# Reading a nanobody interface through its side chains

The target was a transcriptional regulator from Marinobacter, or possibly one domain of it.

Target sequence: MKVNISSVKEAGMLVRAVRKSERVRMDDLAGAAGVGYVFVSDAERGKETIQFGRFLRLLDELGIRMEFDVPESAMPIYRKLQEKGRKAAAIEEKGPASRSGI

Starting nanobody, numbered sequentially along the chain: QVQLQESGGGLVQPGGSLRLSCTASESNIIVFFMGWYRQISGKERELVARIRMRLPGIDYSDSVKGRFTITRDNTKNTVYLQMNSLKRGDTAVYYCNARLRSSSGNEDIWGQGTQVTVSS

Predicted structure:
Amino acid sequence: MKVNISSVKEAGMLVRAVRKSERVRMDDLAGAAGVGYVFVSDAERGKETIQFGRFLRLLDELGIRMEFDVPESAMPIYRKLQEKGRKAAAIEEKGPASRSGI
Amino acid sequence: QVQLQESGGGLVQPGGSLRLSCTASESNIIVFFMGWYRQISGKERELVARIRMRLPGIDYSDSVKGRFTITRDNTKNTVYLQMNSLKRGDTAVYYCNARLRSSSGNEDIWGQGTQVTVSS
Repeated sequence: MKVNISSVKEAGMLVRAVRKSERVRMDDLAGAAGVGYVFVSDAERGKETIQFGRFLRLLDELGIRMEFDVPESAMPIYRKLQEKGRKAAAIEEKGPASRSGI
Repeated sequence: QVQLQESGGGLVQPGGSLRLSCTASESNIIVFFMGWYRQISGKERELVARIRMRLPGIDYSDSVKGRFTITRDNTKNTVYLQMNSLKRGDTAVYYCNARLRSSSGNEDIWGQGTQVTVSS
């Protein structure tokens, strides 16, 4: 089910609701996500300054999918940025030697 | 790319039992959920059973509660579905599903499907 959220507080309430519905303890979630217990508590209470990467790890562990409803005009630019990121990753995998060509 | 290796299934009489298994094949992945969905002919794919791989938690559809049991083996990234007291209405293609993170990011991976047929 999809839920419309518009604040860190609402996101935190959703995380708490999902965790409690599955009877998952806060310390178990913290351990699985590789974060501290206090981080989970802060995230659920809607602390505005939580580290986003760690928050995403909570979502992963709980099976919460995050989707962005974005203006269509952004999509050509986003796809171009994704393409650059893929090319950069591919170059790094090949290494300098494979790029010499001679 | 991550692939799911499915086994089990087949033809069984009403009241019979079958066991499905599913394994995620990569060692450099983090698997969050594994389980089965089924597609009854002419209907949309529906959840059957799903288990959290890193946390406690199991979800069953109401139609299989008390008859089906999902279990996990985290050392092998493997799940098993014990299907007891099978009914003709359980006839479907059963798809293993895993939600995981690999070097490519977050992925939802589906198996090729396993036919389960319940008929006298």

All structures and effects on binding described here were computed, not measured.

## 1. Nanobody positions 52, 55 and 108

The first mutant changed arginine 52 and leucine 55 in CDR2, and aspartate 108 in CDR3, all to tyrosine. It ranked worse than the starting design, which was kept. Arg52 and Asp108 had formed salt bridges with target Glu22 and Arg65, respectively, while Leu55 had rested against target Val24, Asp28, Leu29, Ala32 and Glu61. The mutant could not be placed reliably, so lost charges and added bulk were both possible causes.

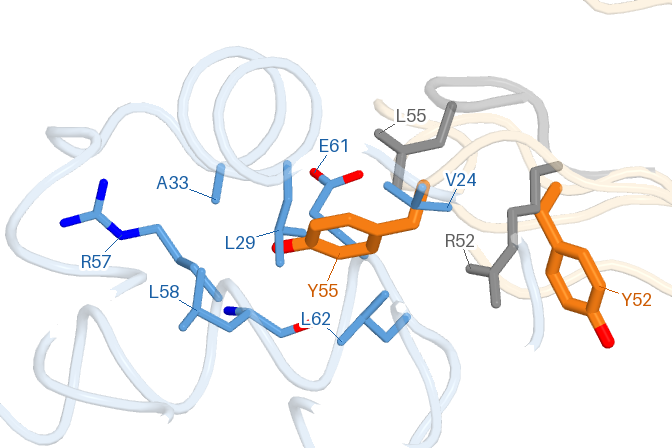
Tyr52 and Tyr55 overlaid on the earlier pose near target Val24, Leu29, Glu61 and Leu62, with old side chains gray, new ones orange and target residues blue. In every panel, a dashed line is a polar contact in that particular model; the text follows the consensus of the predictions, so the two can differ.

## 2. Nanobody position 99

Changing arginine 99 to tyrosine in CDR3 strengthened predicted binding, and this mutant became the best design so far. Arg99 had hydrogen-bonded to the backbone of target Gly63, but it also lay against target Arg65, bringing two positive charges together. Tyrosine gave up the hydrogen bond and kept the packing on Arg65. A neutral ring probably suited that neighbor because it offered contact without repulsion.

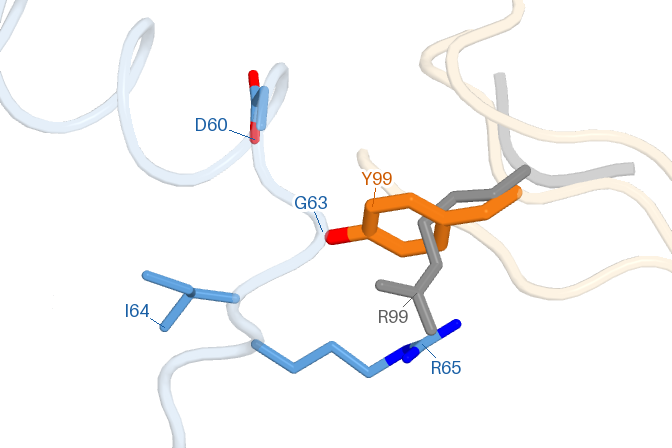
Arginine 99 to tyrosine, beside target Gly63 and Arg65.

## 3. Nanobody positions 33, 52 and 106

Phenylalanine 33 to tyrosine in CDR1, arginine 52 to valine and asparagine 106 to histidine in CDR3 were together predicted to destabilize the complex. Phe33 had packed against target Leu62 and Gly63, and Asn106 had hydrogen-bonded to target Asp60. Neither replacement held a steady contact, and Val52 only grazed target Glu22. The nanobody also shifted, costing its Arg54 a backbone hydrogen bond to target Ala32 and packing on target Glu61. None of the changes was kept.

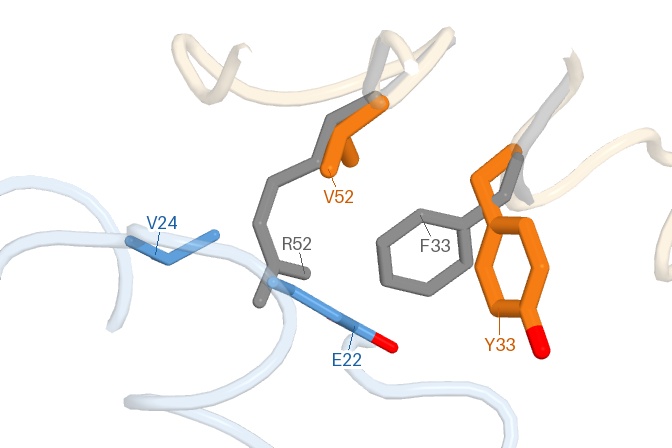
Arginine 52 to valine and phenylalanine 33 to tyrosine near target Glu22 and Val24, with the old nanobody overlaid on the new pose.

## 4. Nanobody positions 32, 106 and 108

This mutant combined phenylalanine 32 to histidine in CDR1, asparagine 106 to arginine and aspartate 108 to asparagine. It ranked worse than the best design so far and was dropped. His32 kept the ring's packing on target Asp60 and Glu61 and added a hydrogen bond to Glu61, while Arg106 formed a salt bridge with Asp60. However, neutral Asn108 lost the bridge to target Arg65, and Arg106 brought positive charge against that same arginine. These costs may have outweighed the new bonds.

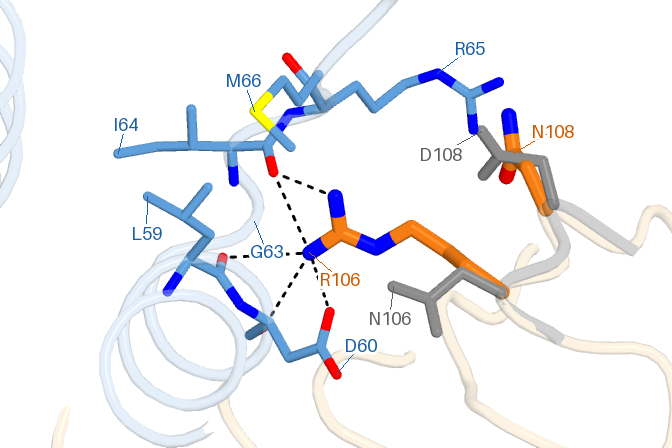
Asparagine 106 to arginine and aspartate 108 to asparagine, near target Asp60 and Arg65.

## 5. Nanobody position 33

With phenylalanine 33 changed to lysine, predicted binding was far weaker, so Phe33 stayed. Its ring had covered target Leu62 and Gly63, whereas the mutant had no dependable binding arrangement. A plausible reading was that this largely nonpolar spot could not compensate for burying a charge.

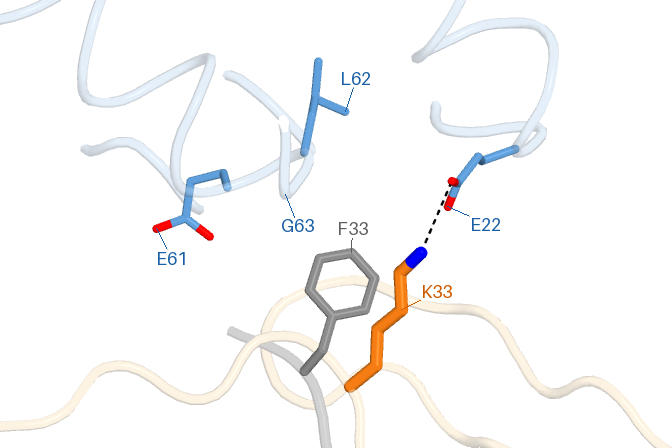
Phenylalanine 33 to lysine, with target Glu22, Glu61, Leu62 and Gly63.

## 6. Nanobody positions 50, 55 and 59

Three CDR2 changes came together: arginine 50 to lysine, leucine 55 to isoleucine and aspartate 59 to tyrosine. The mutant ranked far better and became the best design so far.

Arg50 had only brushed target Glu22, but Lys50 formed a salt bridge with it. Asp59 had made no lasting contact, whereas Tyr59 packed against Glu22 and hydrogen-bonded to its backbone. Ile55 touched fewer target residues than leucine had, retaining Val24 and Asp28. Closer engagement of Glu22, with one less negative charge nearby, could explain the gain, though no single change could be credited.

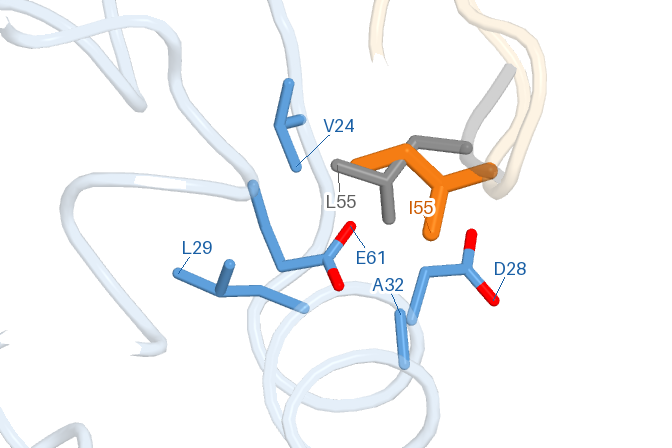
Leucine 55 to isoleucine, among target Val24, Asp28, Leu29, Ala32 and Glu61.

## 7. Nanobody positions 32, 33 and 59

Phenylalanine 32 to histidine, phenylalanine 33 to tyrosine and tyrosine 59 to phenylalanine were predicted to destabilize the complex greatly, and were discarded. No trustworthy placement emerged. Both CDR1 rings, which had lain along target Asp60 to Gly63, became more polar, and position 59 lost the hydroxyl available for bonding to the backbone of target Glu22. Any of these could have contributed.

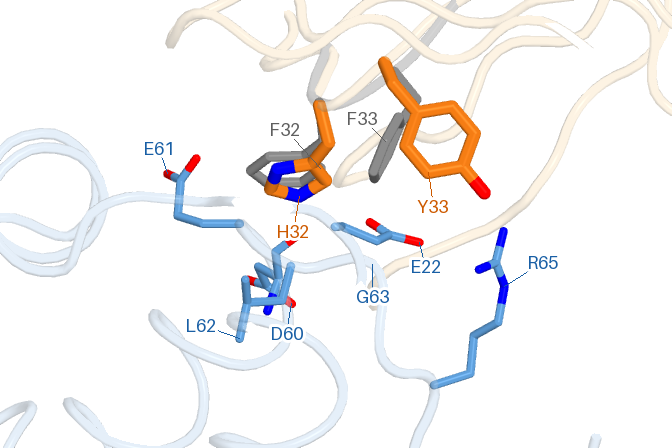
Tyr33 and His32 overlaid on the earlier pose, beside target Asp60, Glu61, Leu62 and Gly63.

## 8. Nanobody position 33

Phenylalanine 33 to valine, made alone, ranked far worse, and the best design so far was unchanged. Where the ring had covered target Leu62 and Gly63, the shorter valine scarcely reached Gly63. Nanobody Tyr59 also lost its hydrogen bond to the backbone of target Glu22. With the surrounding side chains as they were, valine apparently left the site underfilled.

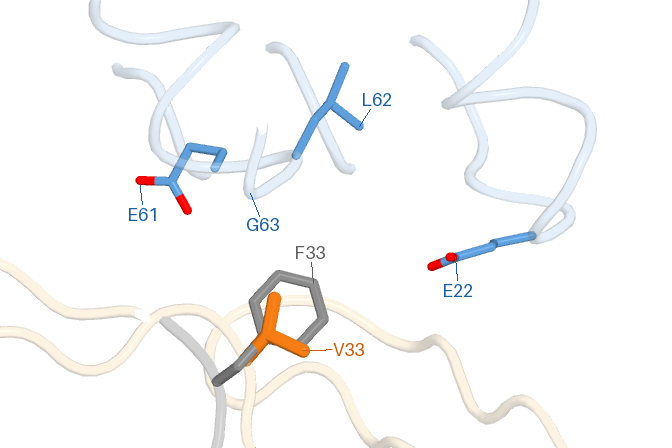
Phenylalanine 33 to valine, near target Leu62 and Gly63.

## 9. Nanobody positions 50, 55 and 56

Predicted binding became much weaker with lysine 50 to tyrosine, isoleucine 55 to leucine and proline 56 to serine, so none was retained. The mutant's position on the target was uncertain. Tyrosine could not reproduce the Lys50 salt bridge to target Glu22, and replacing Pro56, which had rested on target Asp28, may have loosened CDR2. Leucine had already been accommodated at position 55 in the starting design.

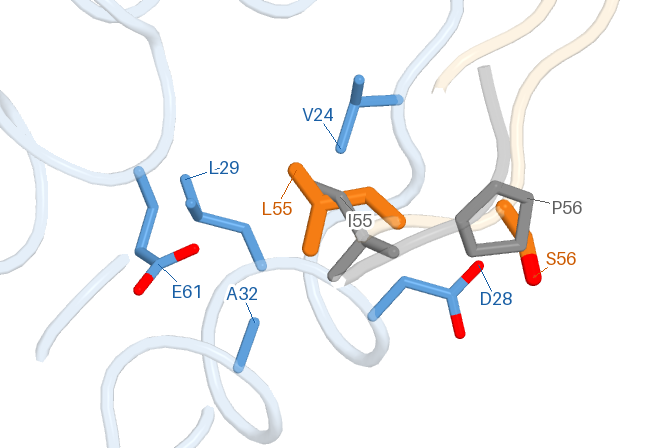
Isoleucine 55 to leucine and proline 56 to serine, near target Val24, Asp28 and Leu29.

## 10. Nanobody positions 59 and 99

Tyrosine 59 to aspartate and tyrosine 99 to arginine restored two starting residues. This mutant ranked far worse and was set aside. Asp59 lost the tyrosine's contacts with target Glu22, while Arg99 exchanged packing on target Gly63 and Arg65 for a like-charge encounter with Arg65. That agreed with mutant 2, although the share owed to position 59 remained unknown.

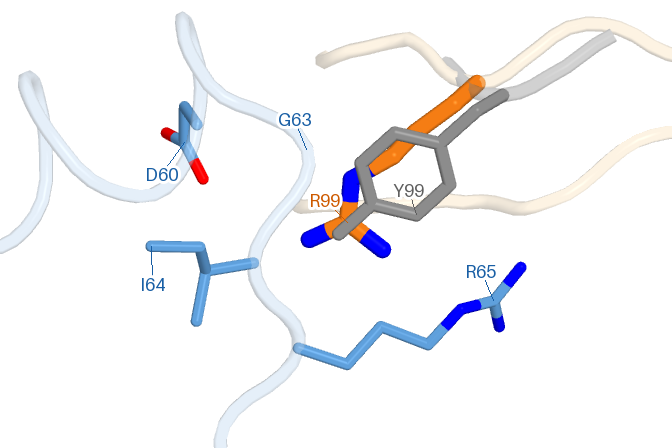
Tyrosine 99 to arginine, beside target Gly63 and Arg65.

## 11. Nanobody positions 55 and 106

The pairing of isoleucine 55 to serine with asparagine 106 to lysine was predicted to destabilize the complex severely and was not kept. Ser55 still touched target Asp28 but lost target Val24, and nanobody Tyr59 came away from target Glu22. Lys106 replaced a hydrogen bond to target Asp60 with a salt bridge, which apparently could not offset the weakened CDR2 packing.

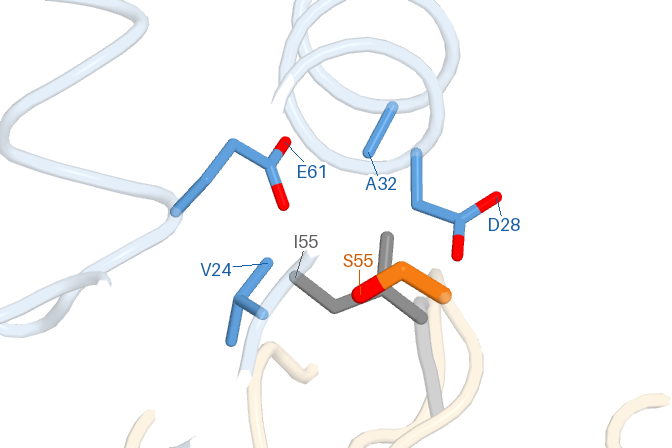
Isoleucine 55 to serine, near target Val24 and Asp28.

## 12. Nanobody positions 33, 56 and 99

Next came phenylalanine 33 to tyrosine, proline 56 to phenylalanine and tyrosine 99 to serine. Predicted binding was far weaker, and all three were dropped. Each new side chain only skimmed the target: Tyr33 at Leu62 and Gly63, Phe56 at Arg23 and Val24, and Ser99 at Gly63. Nanobody Lys50 and Ile58 gained contacts with target Glu22, but Arg54 and Tyr59 lost their hydrogen bonds to the target backbone. The losses across all three loops probably dominated.

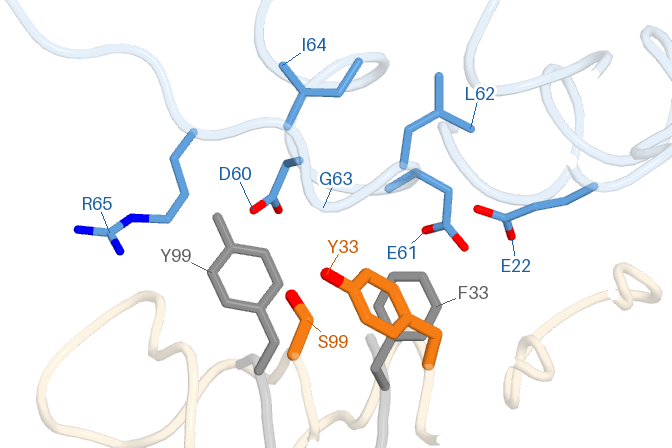
Phenylalanine 33 to tyrosine and tyrosine 99 to serine, near target Leu62, Gly63 and Arg65.

## 13. Nanobody positions 33, 55 and 99

A mutant carrying phenylalanine 33 to proline, isoleucine 55 to leucine and tyrosine 99 to arginine ranked far worse and was abandoned. Its contacts could not be established with confidence. Proline removed the ring from target Leu62 and Gly63 and may have distorted the nanobody backbone, while Arg99 presumably renewed the repulsion with target Arg65.

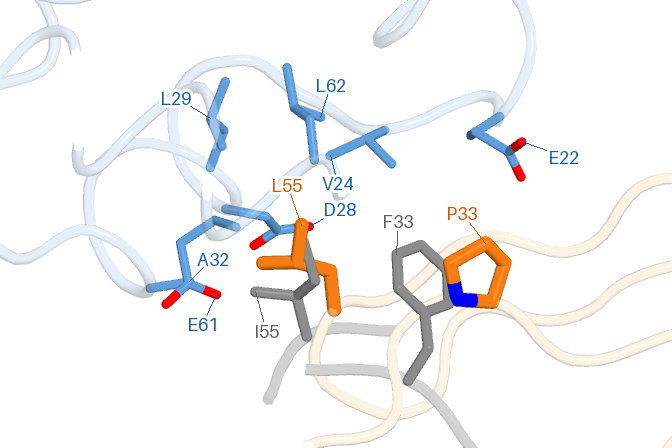
Isoleucine 55 to leucine and phenylalanine 33 to proline, with target Val24, Asp28 and Leu62.

## 14. Nanobody positions 52 and 108

Arginine 52 to leucine and aspartate 108 to tyrosine greatly weakened predicted binding, leaving the best design so far in place. As with mutant 1, no reliable complex emerged. The changes removed the charges that had paired with target Glu22 and Arg65, along with the Arg52 hydrogen bond to the backbone of target Glu61. Their separate effects could not be told apart.

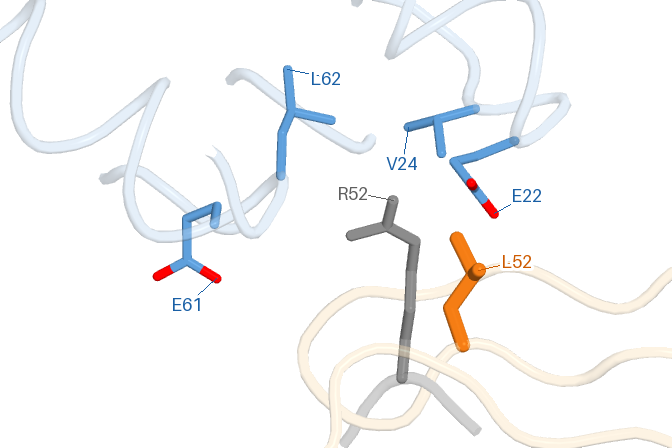
Arginine 52 to leucine, among target Glu22, Val24, Glu61 and Leu62.

## 15. Nanobody positions 50 and 106

Lysine 50 and asparagine 106 were both changed to serine. The complex was predicted to be far less stable, and neither change was kept. Ser106 preserved the hydrogen bond to target Asp60, and nanobody Tyr99 gained one too. Ser50, however, lost the salt bridge to target Glu22, and nanobody Arg52, Pro56 and Tyr59 each lost a contact. This pointed to Lys50 as a support for CDR2, without isolating its effect.

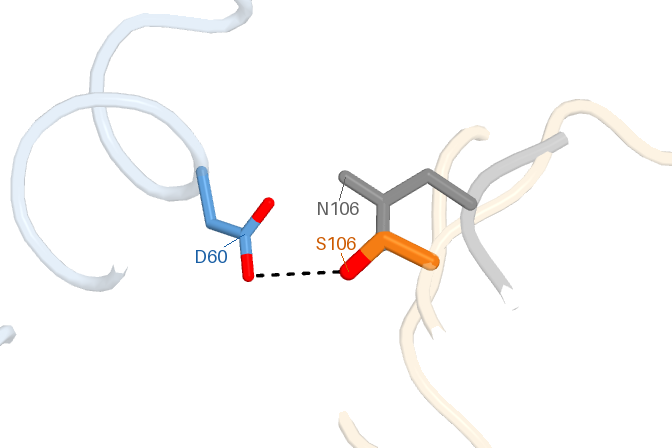
Asparagine 106 to serine, beside target Asp60.

## 16. Nanobody positions 52 and 55

Combining arginine 52 to serine with isoleucine 55 to tyrosine gave a mutant that ranked far worse and was discarded. It had no well-defined position on the target. Serine gave up the arginine's reach to target Glu22, Val24, Glu61 and Leu62. Tyrosine may have been too bulky beside target Val24 and Asp28, but here, as in mutant 1, position 52 had also changed.

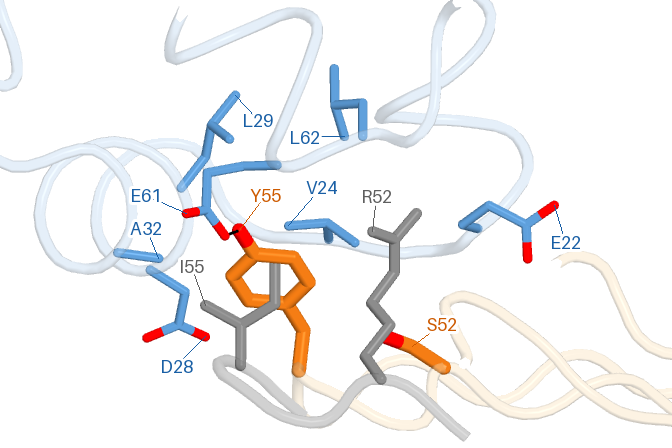
Isoleucine 55 to tyrosine and arginine 52 to serine, near target Glu22, Val24, Asp28 and Glu61.

## 17. Nanobody positions 99 and 108

Predicted binding was much weaker after tyrosine 99 to phenylalanine and aspartate 108 to proline, so the originals remained. The mutant could not be positioned with confidence. Both residues had contacted target Arg65. Phenylalanine retained a ring, whereas proline removed the salt-bridging charge and constrained the CDR3 backbone, making it the likelier, though unproven, cause.

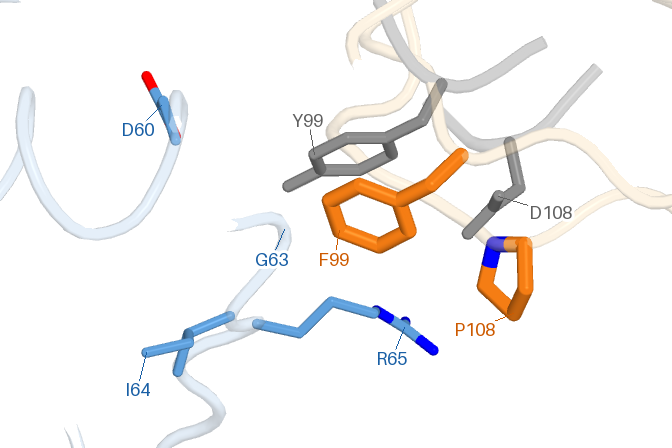
Tyrosine 99 to phenylalanine and aspartate 108 to proline, near target Gly63 and Arg65.

## 18. Nanobody positions 32, 99 and 106

Phenylalanine 32 to tyrosine, tyrosine 99 to aspartate and asparagine 106 to alanine together ranked worse and were not carried forward. Tyr32 kept its packing and added a hydrogen bond to target Asp60, while Ala106 lost one to that residue. Asp99 formed a salt bridge with target Arg65 but gave up the ring's packing on Gly63 and Arg65. Opposite charge may have been a poor substitute for that surface contact.

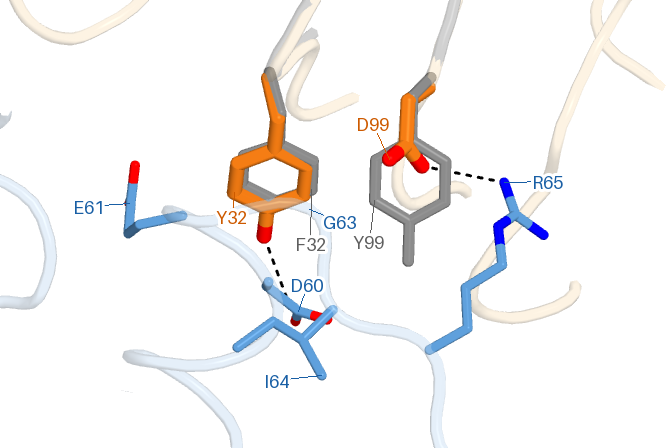
Phenylalanine 32 to tyrosine and tyrosine 99 to aspartate, near target Asp60, Glu61 and Arg65.

## 19. Nanobody positions 33 and 52

Phenylalanine 33 to valine with arginine 52 to threonine was predicted to stabilize the complex, and this mutant became the best design so far. Val33 packed on target Gly63 but no longer on Leu62. Thr52 gave up the salt bridge to target Glu22 and touched the target only lightly. Elsewhere in the nanobody, Lys50 gained packing on Glu22, Ile58 formed a backbone-to-backbone hydrogen bond with it, and Ile55 reached target Leu29, while Tyr59 lost its Glu22 contacts.

Val33 alone had ranked far worse in mutant 8, so its effect depended on position 52. Shrinking both side chains may have let CDR2 settle closer to the target. Thr52 was never tried alone.

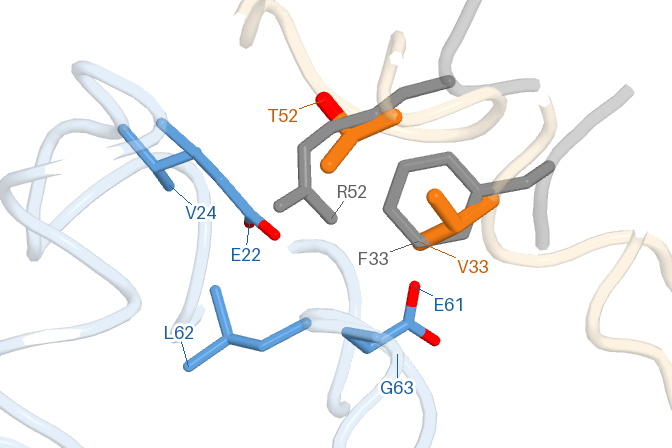
Arginine 52 to threonine and phenylalanine 33 to valine, among target Glu22, Val24, Glu61, Leu62 and Gly63.

## What the predictions favored

Mutant 19 was the best overall and ranked far better than the starting design, with a confidently predicted interface. It carried Val33, Lys50, Thr52, Ile55, Tyr59 and Tyr99.

Final nanobody sequence: QVQLQESGGGLVQPGGSLRLSCTASESNIIVFVMGWYRQISGKERELVAKITMRIPGIYYSDSVKGRFTITRDNTKNTVYLQMNSLKRGDTAVYYCNAYLRSSSGNEDIWGQGTQVTVSS

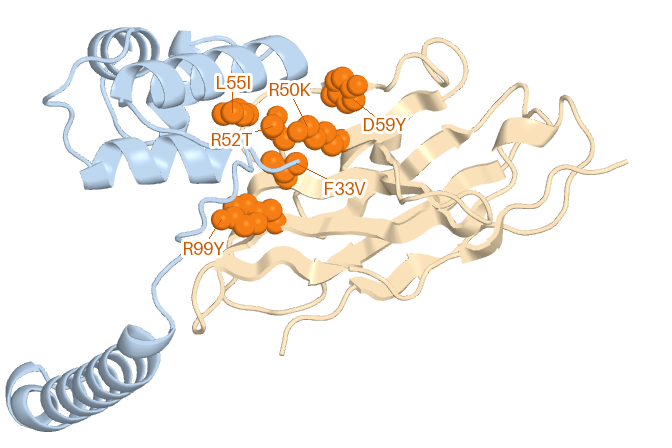
The whole final complex, with the target pale blue, the nanobody pale orange and the side chains that differ from the start as orange spheres.

Around the target's helical Glu22, the predictions favored lysine at nanobody position 50 and a backbone hydrogen bond from Ile58. Tyr59 arrived with a large gain but no longer contacted Glu22. Target Val24, Asp28 and Leu29 suited a medium-sized aliphatic residue at position 55, with Pro56 alongside.

The target's acidic Asp60 and Glu61 were met by the nanobody's Phe32 ring, salt bridges from Arg101 and Arg54, and a hydrogen bond from Asn106. Arg54 also bonded to the backbone of target Ala32. In the following target loop, Arg65 favored a neutral ring at nanobody position 99 and a negative charge at 108, and was hydrogen-bonded to Asn97. Nanobody positions 33 and 52 were best chosen as a pair, with valine favored at 33 when threonine occupied 52.

The predictions argued against lysine at nanobody position 33 and positive charge beside target Arg65. Less directly, since other changes came with them, they discouraged removing Lys50 or Asp108 and placing tyrosine or serine at 55. They also gave no reason to trade existing packing for an extra salt bridge.